# Substitutions in an antibody Fv against a Ysc84 actin-binding domain-containing protein

The target is a Ysc84 actin-binding domain-containing protein from Eubacteriales, or possibly one domain of it: MGFGFGAPCVPRIVALFDTYPIGATLRIGMDSGFWIGCFGGLQDGVALLTNAKLFSNVGTPIDGHRPVVRIPIRAITFVSQ

The starting Fv, with its heavy chain (HC) and light chain (LC) each numbered sequentially: VH: QVQLQESGPGLVKPSETLSLTCTVSGFSISTGLWHWVRQAPGKGLEWLGVINGGGETDYNTPFTSRLTISVDTSKNQFSLKLSSVTAADTAVYYCARGLFTELEHWGQGTLVTVSS VL: EIVLTQSPDFQSVTPKEKVTITCRASQSISKFVHWYQQKPDQSPKLLIKHASELQSGIPSRFSGSGSGTDFTLTINSLEAEDAATYYCQQTWDYPRTFGQGTKLEIK

Computed backbone of the complex, before any changes:
Amino acid sequence: MGFGFGAPCVPRIVALFDTYPIGATLRIGMDSGFWIGCFGGLQDGVALLTNAKLFSNVGTPIDGHRPVVRIPIRAITFVSQ
Amino acid sequence: QVQLQESGPGLVKPSETLSLTCTVSGFSISTGLWHWVRQAPGKGLEWLGVINGGGETDYNTPFTSRLTISVDTSKNQFSLKLSSVTAADTAVYYCARGLFTELEHWGQGTLVTVSS
Amino acid sequence: EIVLTQSPDFQSVTPKEKVTITCRASQSISKFVHWYQQKPDQSPKLLIKHASELQSGIPSRFSGSGSGTDFTLTINSLEAEDAATYYCQQTWDYPRTFGQGTKLEIK
């Protein structure tokens, strides 16, 4: 057990991001659809995706691709490879 | 193991409605995206449309006026209705499942012939 | 609508040879292309997703590459069971579309 009491409480979404290497293609879910892009890391509660594309809840592409997208973890409902 | 099986009449008369059902086992239909794809004899694959477990749909442009895809969660089935058919609608019809955009699981396909 | 043009339409190949099939998109689609195999009288089977990600259960002799407009499916050391028609599919823009197919036969 580290210093202090109790293990730190890490949000489940943050722990999932720790399992993916930088550069992995990730599928990141939100209430209104999902992103697919190249994982650039998680910093200050924000996930970075590059060359990302947004899709509707039926997988219909929305808008053009985004070279960089920053997604607050509060908006994320799932992460998958 | 996810399994998909198409069923419905193999022969449909011109101007009538083609109706097919895909029965799903191994997964709840509420988890995934459920597609119809067809293949005219000797031709390539043509995506028709998709539905999710909540009933949201999207259809390929040429079919928006004729195609209806629906889901019945109590029977773990989704279905296709294509109205006003012609000989050009003769094809093998596949149902398929994906979690995102690619189609990971496919039914065996069923031939529907449009002929008088 | 994005057109995917495959090359060649047809290829007769000898077992153990390296086979390359190409897919060219009418506009840039990043890596949003997927490859399917369809053996005679069978449904399609996903081989490669997102240009280069091998689907679980697919033999490692299959690989994919490319980004932008030019994509390649490679079969390294062809086996007899690989005789099939191969399709690329794009999911970059609505409506999602397939290439016309490439038929491989064994000599």

All structures, and all verdicts on whether a change helps, harms or maintains binding, are computed rather than measured.

## HC Val50Met, HC Glu102Trp, LC Lys49Tyr and LC Trp92Glu

HC Val50 in CDR-H2 rests against target Val58. HC Glu102 in CDR-H3 forms a salt bridge with target Arg27, near the like charge of framework LC Lys49. In CDR-L3, LC Trp92 lies against target Lys53 and His65, its backbone hydrogen-bonding to that lysine.

The variant comes out far behind the starting design in the prediction. It cannot be placed reliably on the target, so contacts offer no explanation. The start remains the running best.

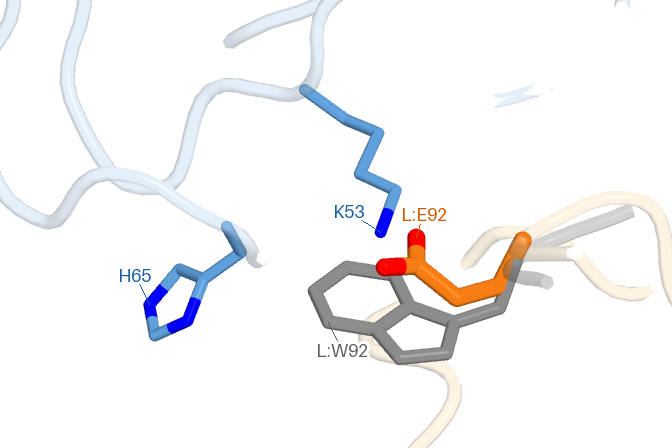
LC Trp92Glu overlaid on the earlier pose, with the old side chain gray, the new one orange, and target Lys53 and His65 blue. Dashes in these pictures mark polar contacts in a single prediction; a bond that most other predictions lack is treated as absent in the text.

## HC Leu33Asn, LC Phe32Tyr, LC Trp92Asp and LC Tyr94Ser

Each substitution adds polarity. HC Leu33 in CDR-H1 touches target Val58, and LC Phe32 in CDR-L1 covers target Ile36, Lys53 and Phe55. LC Trp92 meets target Lys53 and His65, while LC Tyr94 grazes target Thr60 and Pro61.

In the prediction this variant comes out ahead, and all four substitutions carry forward. LC Asp92 keeps the backbone bond and adds a salt bridge to target Lys53 and a hydrogen bond to target His65. HC Asn33 and LC Tyr32 bond to the target backbone at Asn57 and Ile36, respectively, while LC Ser94 stays peripheral. Together these gains probably outweigh the losses, which include the HC Glu102 salt bridge.

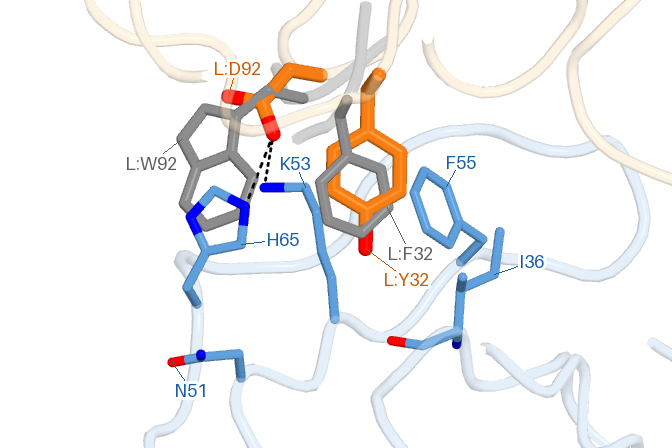
LC Phe32Tyr and LC Trp92Asp with target Ile36, Asn51, Lys53, Phe55 and His65.

## HC Asn33Leu, LC Tyr32Phe, LC Thr91Val and LC Ser94Tyr

Three reversions accompany a change at LC Thr91, which brushes target Phe55 and Pro61. HC Asn33 and LC Tyr32 currently bond to the target backbone, and LC Ser94 makes little contact.

The result falls far behind the running best in the prediction. Both bonds disappear, although LC Tyr94 and HC Asn52 make others, to the backbone of target Val58 and Asn57. Losing the HC Asn33 amide may matter, but its effect is not isolated.

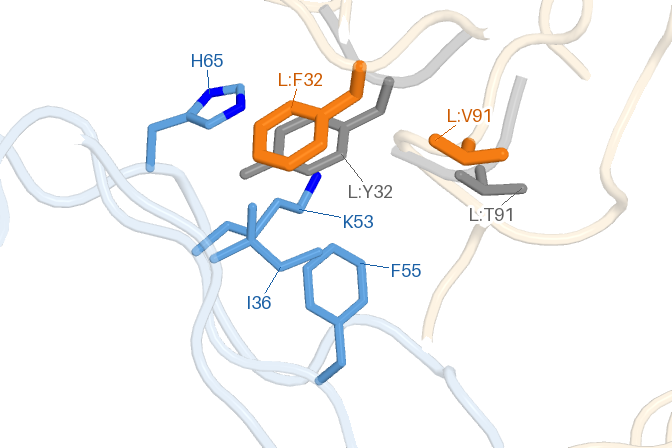
LC Tyr32Phe and LC Thr91Val with target Ile36, Lys53, Phe55 and His65.

## HC Asp58Ile and LC Asp92Ser

Two acidic side chains become neutral. HC Asp58 in CDR-H2 hydrogen-bonds to target Thr60, and LC Asp92 engages target Lys53 and His65.

The prediction puts this pair far behind, with no dependable binding geometry. Isoleucine's side chain cannot hydrogen-bond and serine cannot form a salt bridge, so either loss could be responsible.

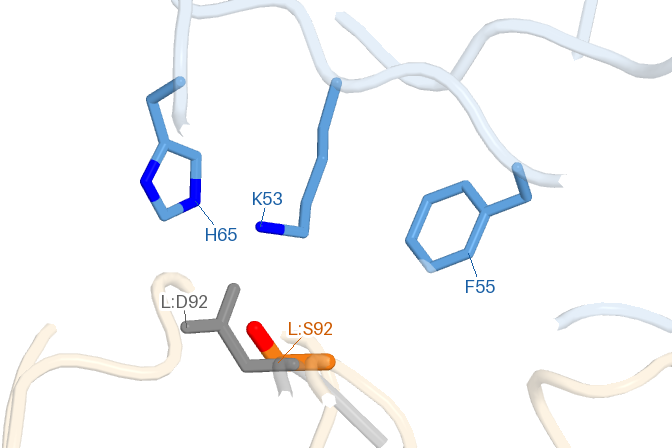
LC Asp92Ser overlaid on the earlier pose, beside target Lys53, Phe55 and His65.

## HC Asp58Tyr and LC Asp92Gln

The same aspartates, partners of target Thr60, Lys53 and His65, now give way to larger residues that can still hydrogen-bond.

This variant also comes out far behind in the prediction, and its placement is uncertain. Hydrogen-bonding ability alone seems insufficient: at least one site probably needs aspartate's charge or short reach.

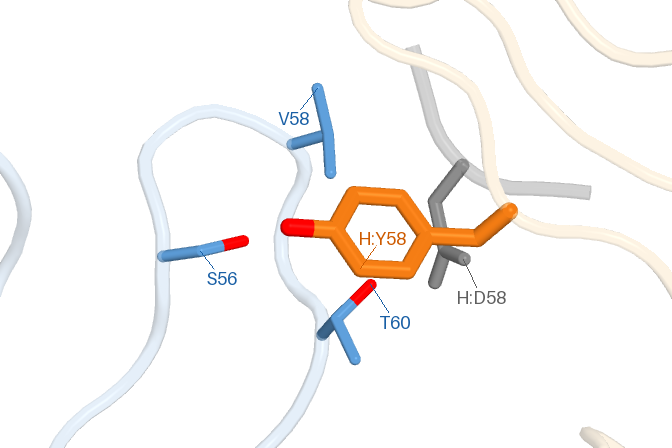
HC Asp58Tyr with target Ser56, Val58 and Thr60.

## HC Thr57Lys and LC Ser30Asp

Both positions gain a charge. HC Thr57 in CDR-H2 has no consistent target contact, while LC Ser30 in CDR-L1 sits against target His65.

The pair comes out ahead in the prediction and joins the running best. LC Asp30 keeps its contact and adds a hydrogen bond to target Asn51. HC Lys57 only skims target Val58, but neighboring HC Glu56 now touches and hydrogen-bonds to target Asn57. The benefit could come from either chain, since carboxylates suit the amide donors of asparagines.

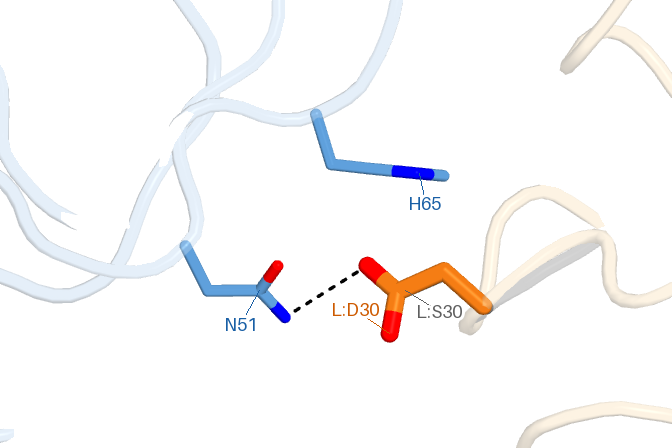
LC Ser30Asp with target Asn51 and His65.

## HC Leu99Glu and LC Gln55Glu

Glutamate replaces HC Leu99 in CDR-H3 and LC Gln55 in CDR-L2, neither of which regularly touches the target.

The variant lands behind in the prediction. The glutamates make no lasting contact either, yet HC Asn33 and LC Tyr32 lose their bonds to the target backbone, while LC His50 gains one to target Arg27. The added charges may act indirectly by shifting the loops.

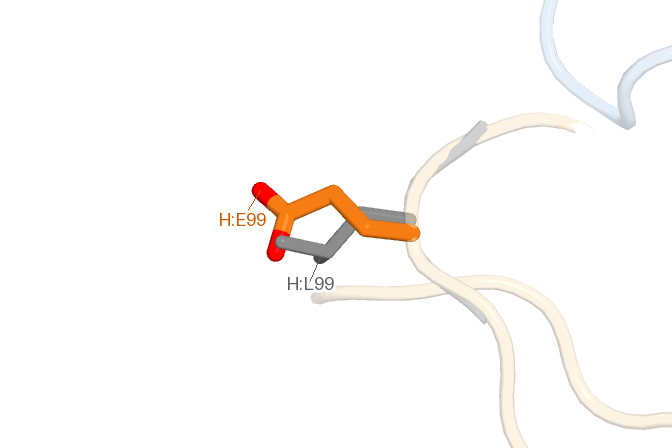
HC Leu99Glu, with no target residue near enough to draw.

## LC Lys31Arg and LC Asp93Tyr

LC Lys31 in CDR-L1 has no stable target partner, and LC Asp93 in CDR-L3 just reaches target Pro61.

The prediction places this variant about level with the running best, which is retained. LC Arg31 grazes target Thr25 and Cys38, and LC Tyr93 still only brushes the proline. Both sites seem too peripheral for these changes to matter.

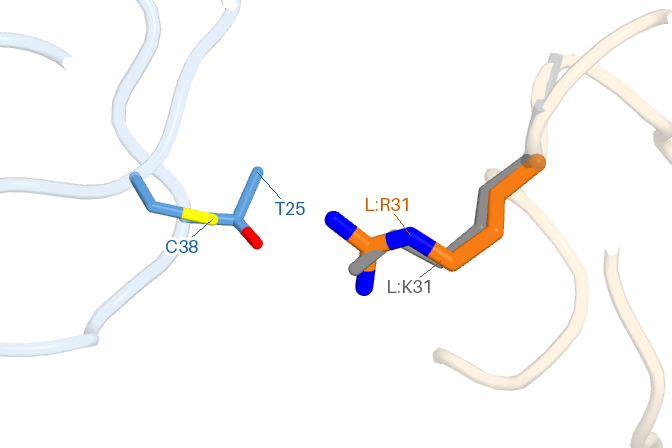
LC Lys31Arg with target Thr25 and Cys38.

## HC Glu56Met, HC Phe100Gln, LC Lys31Ser and LC Glu53Asp

HC Glu56 bonds to target Asn57, and HC Phe100 in CDR-H3 nestles against target Arg27, Phe34 and Phe78. LC Glu53 in CDR-L2 forms a salt bridge with that arginine, while LC Lys31 lacks a partner.

Together the substitutions come out far behind in the prediction, without a trustworthy pose. Removing an aromatic ring from an aromatic patch is a plausible cause, though the altered acids could also contribute.

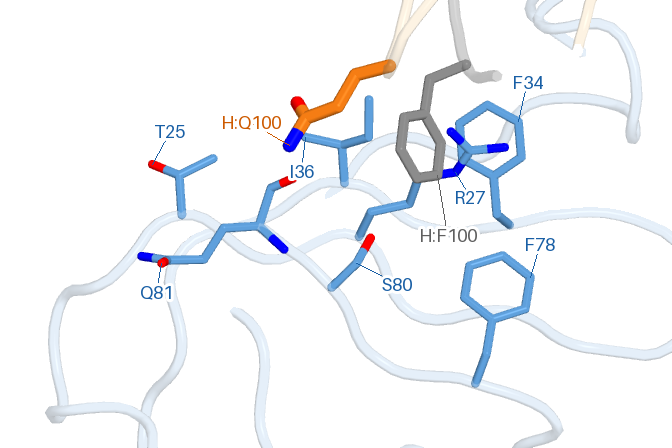
HC Phe100Gln with target residues including Arg27, Phe34 and Phe78.

## HC Asp58Leu and LC Thr91Arg

Leucine replaces the aspartate bonded to target Thr60. Arginine replaces the small CDR-L3 threonine that lightly touches target Phe55 and Pro61.

In the prediction the variant ends far behind, and no reliable complex emerges. Leucine cannot supply the side-chain hydrogen bond, and the long, charged arginine may crowd the interface.

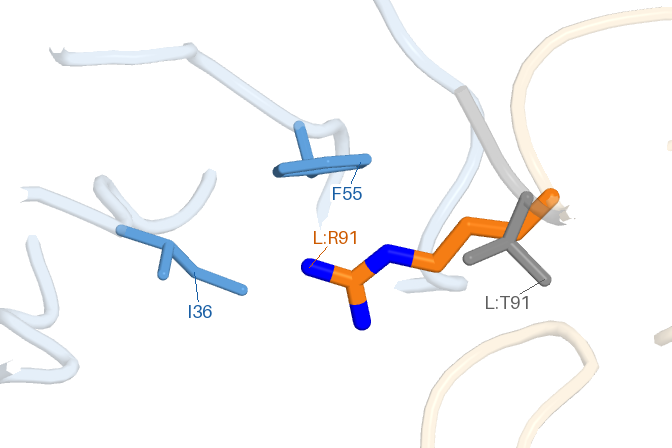
LC Thr91Arg overlaid on the earlier pose, beside target Ile36 and Phe55.

## HC Asn33Tyr and LC Asp92Glu

Both side chains grow. HC Asn33 bonds to the backbone of target Asn57 and touches target Val58, while LC Asp92 pairs with target Lys53 and His65.

This combination comes out far behind in the prediction. LC Glu92 preserves the aspartate's interactions. HC Tyr33 loses the backbone bond but reaches target Arg27, Phe34 and Gly59, while HC Thr101 loses touch with that glycine. The bulky ring may disturb its neighbors, though the longer acid could share the blame.

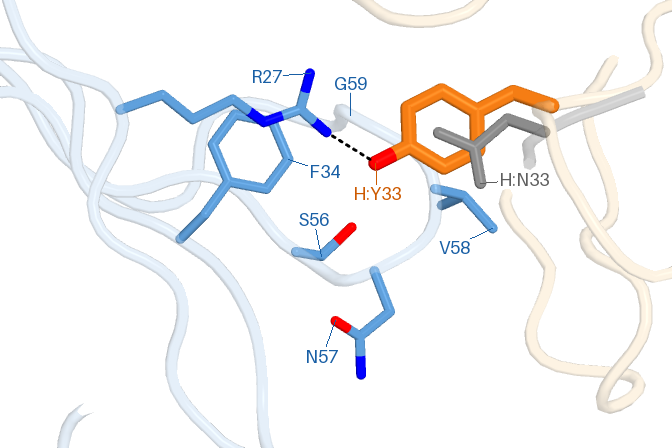
HC Asn33Tyr with target Arg27, Phe34 and Ser56 through Gly59.

## HC Ile51Arg and LC Tyr32Val

HC Ile51 in CDR-H2 only grazes target Val58. LC Tyr32 bonds to the backbone of target Ile36 and lies across target Ile36, Lys53 and Phe55.

The variant comes out ahead in the prediction, and both substitutions enter the running best. HC Arg51 remains marginal, and LC Val32 merely brushes target Phe55 and His65. The contacts do not explain the gain, but they suggest that the tyrosine's interactions are dispensable here.

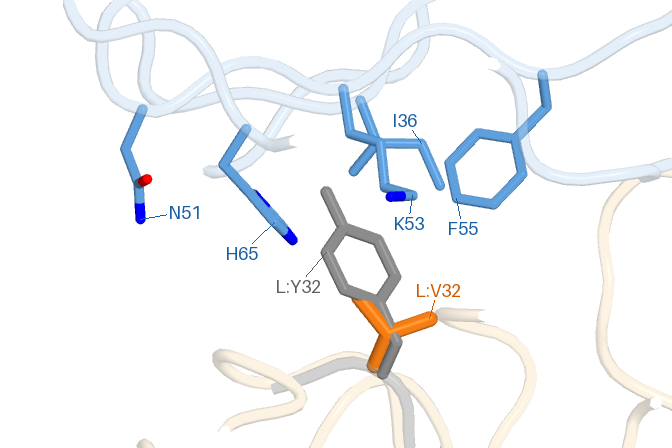
LC Tyr32Val with target Ile36, Asn51, Lys53, Phe55 and His65.

## HC Phe100Asp and HC Thr101Phe

These substitutions move the aromatic ring one step along CDR-H3. HC Phe100 contacts target Arg27, Phe34 and Phe78, and HC Thr101 contacts target Phe34, Phe55 and Gly59.

The prediction leaves this variant far behind. HC Asp100 trades its packing for a salt bridge to target Arg27, and HC Phe101 adds target Ile36. Meanwhile LC Glu53 loses its salt bridge and LC Asp30 its contacts. A new charge pair apparently cannot make up for these losses.

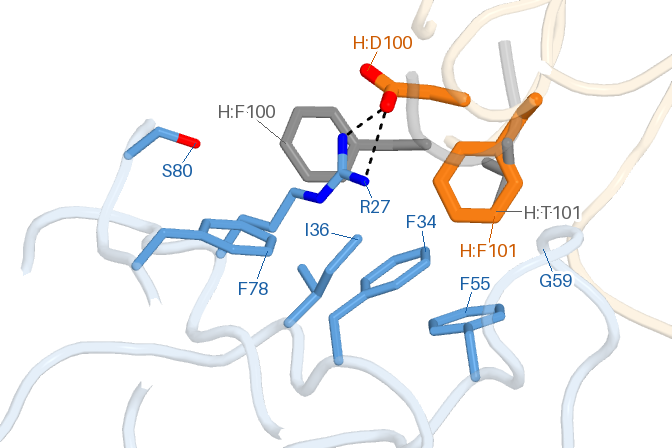
HC Phe100Asp and HC Thr101Phe with target residues including Arg27, Phe34, Ile36, Phe55 and Phe78.

## HC Asn33Ser, HC Asn52Asp, LC Asp92Pro and LC Arg96Tyr

HC Asn33 and HC Asn52 both touch target Val58, the former also bonding to target Asn57. LC Arg96 in CDR-L3 bonds to the backbone of target Val58 and meets target Gly59. LC Asp92 holds target Lys53 and His65.

The set comes out far behind in the prediction, with its position on the target unresolved. It probably weakens the hold on the target loop while also removing a salt bridge, and proline may distort CDR-L3.

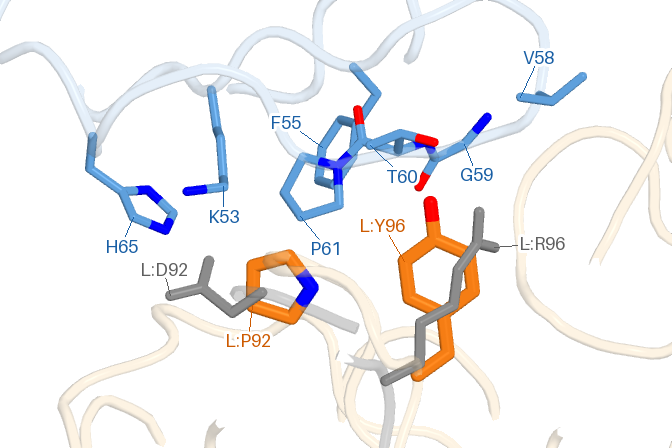
LC Asp92Pro and LC Arg96Tyr overlaid on the earlier pose, near target Lys53, Phe55, Val58 through Pro61, and His65.

## HC Lys57Val, LC His50Thr, LC Glu53Gln and LC Asp92Leu

HC Lys57 skims target Val58, and LC His50 in CDR-L2 leans on target Ile36. LC Glu53 and LC Asp92 form salt bridges with target Arg27 and Lys53, respectively.

This variant finishes far behind in the prediction. LC Gln53 touches target Gln81 instead, and LC Thr50 makes only faint contacts. LC Leu92 retains packing and the backbone bond to target Lys53, but loses the salt bridge and the bond to target His65. Neutralizing both acids is a likely cost, even though HC Glu102 pairs with target Arg27 again.

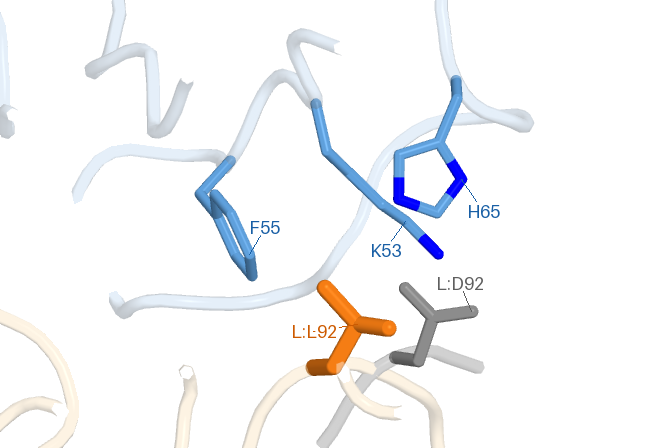
LC Asp92Leu with target Lys53, Phe55 and His65.

## HC Glu56Asp and HC Lys57Arg

Both CDR-H2 substitutions conserve charge. HC Glu56 hydrogen-bonds to target Asn57, and HC Lys57 just reaches target Val58.

The pair comes out roughly even in the prediction and is not kept. The shorter HC Asp56 loses the bond, and HC Arg57 stays marginal, suggesting that this bond contributes little.

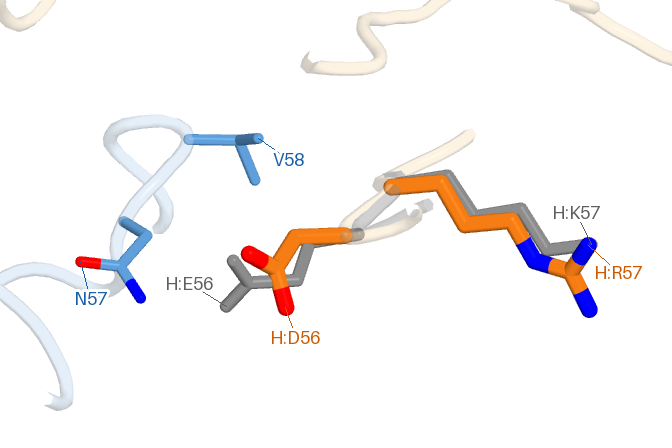
HC Glu56Asp and HC Lys57Arg with target Asn57 and Val58.

## LC Asp30Leu and LC Lys49Phe

Hydrophobic residues replace charged ones. LC Asp30 bonds to target Asn51 and rests on target His65, while framework LC Lys49 grazes target Arg27.

In the prediction the variant comes out behind. LC Leu30 spreads over target Asn51, Ala52, Lys53 and His65 without the hydrogen bond. LC Phe49 makes little contact, and target Arg27 switches its salt bridge from LC Glu53 to HC Glu102. Extra packing seems not to repay the disrupted polar contacts.

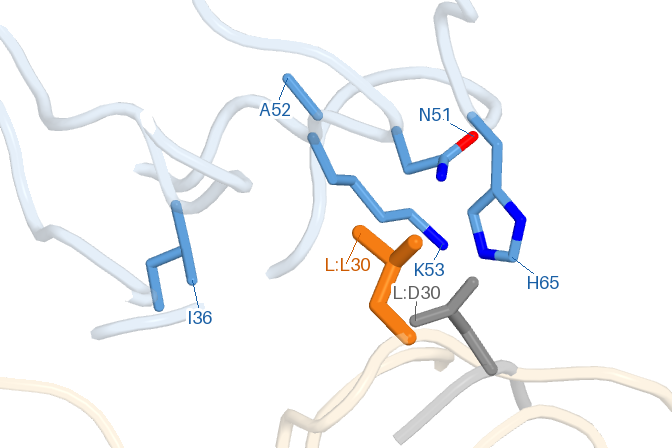
LC Asp30Leu with target Ile36, Asn51, Ala52, Lys53 and His65.

## The final design and what this target wants

The overall best carries HC Leu33Asn, Ile51Arg and Thr57Lys, with LC Ser30Asp, Phe32Val, Trp92Asp and Tyr94Ser. It comes out far ahead of the start in the prediction, with a confidently modelled interface.

Its sequence: VH: QVQLQESGPGLVKPSETLSLTCTVSGFSISTGNWHWVRQAPGKGLEWLGVRNGGGEKDYNTPFTSRLTISVDTSKNQFSLKLSSVTAADTAVYYCARGLFTELEHWGQGTLVTVSS VL: EIVLTQSPDFQSVTPKEKVTITCRASQSIDKVVHWYQQKPDQSPKLLIKHASELQSGIPSRFSGSGSGTDFTLTINSLEAEDAATYYCQQTDDSPRTFGQGTKLEIK

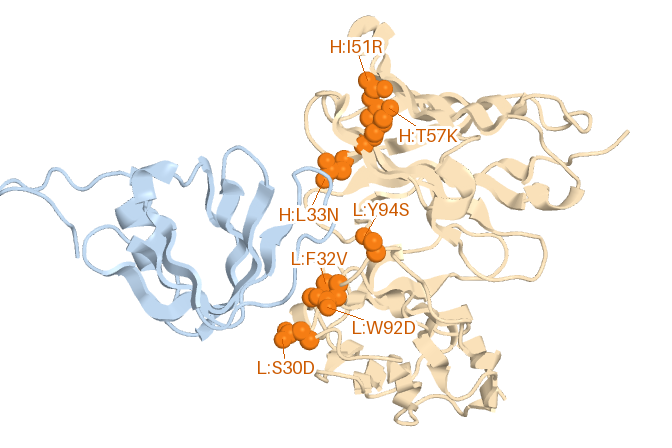
The final complex, with the target pale blue, the binder pale orange and side chains that differ from the start as orange spheres.

Because every variant combines substitutions, preferences at single positions are inferences. Around the target loop from Asn57 to Thr60, the predictions favor hydrogen bonds from HC Asn33, HC Asp58 and LC Arg96, with HC Val50 and HC Asn52 against target Val58. On the target's hydrophobic strand surface of Phe34, Ile36, Phe55 and Phe78, they favor aromatic HC Phe100 beside small HC Thr101, supported by LC His50. They also favor acids on the light chain: LC Asp92 at target Lys53 and His65, LC Glu53 at target Arg27, and LC Asp30 at target Asn51.

The predictions tolerate the changes tried together at LC 31 and 93, charge-conserving swaps at HC 56 and 57, and loss of the ring at LC 32. They disfavor variants that neutralize HC Asp58 or those light-chain acids, replace HC Asn33 or HC Phe100, or trade well-placed polar contacts for bulk.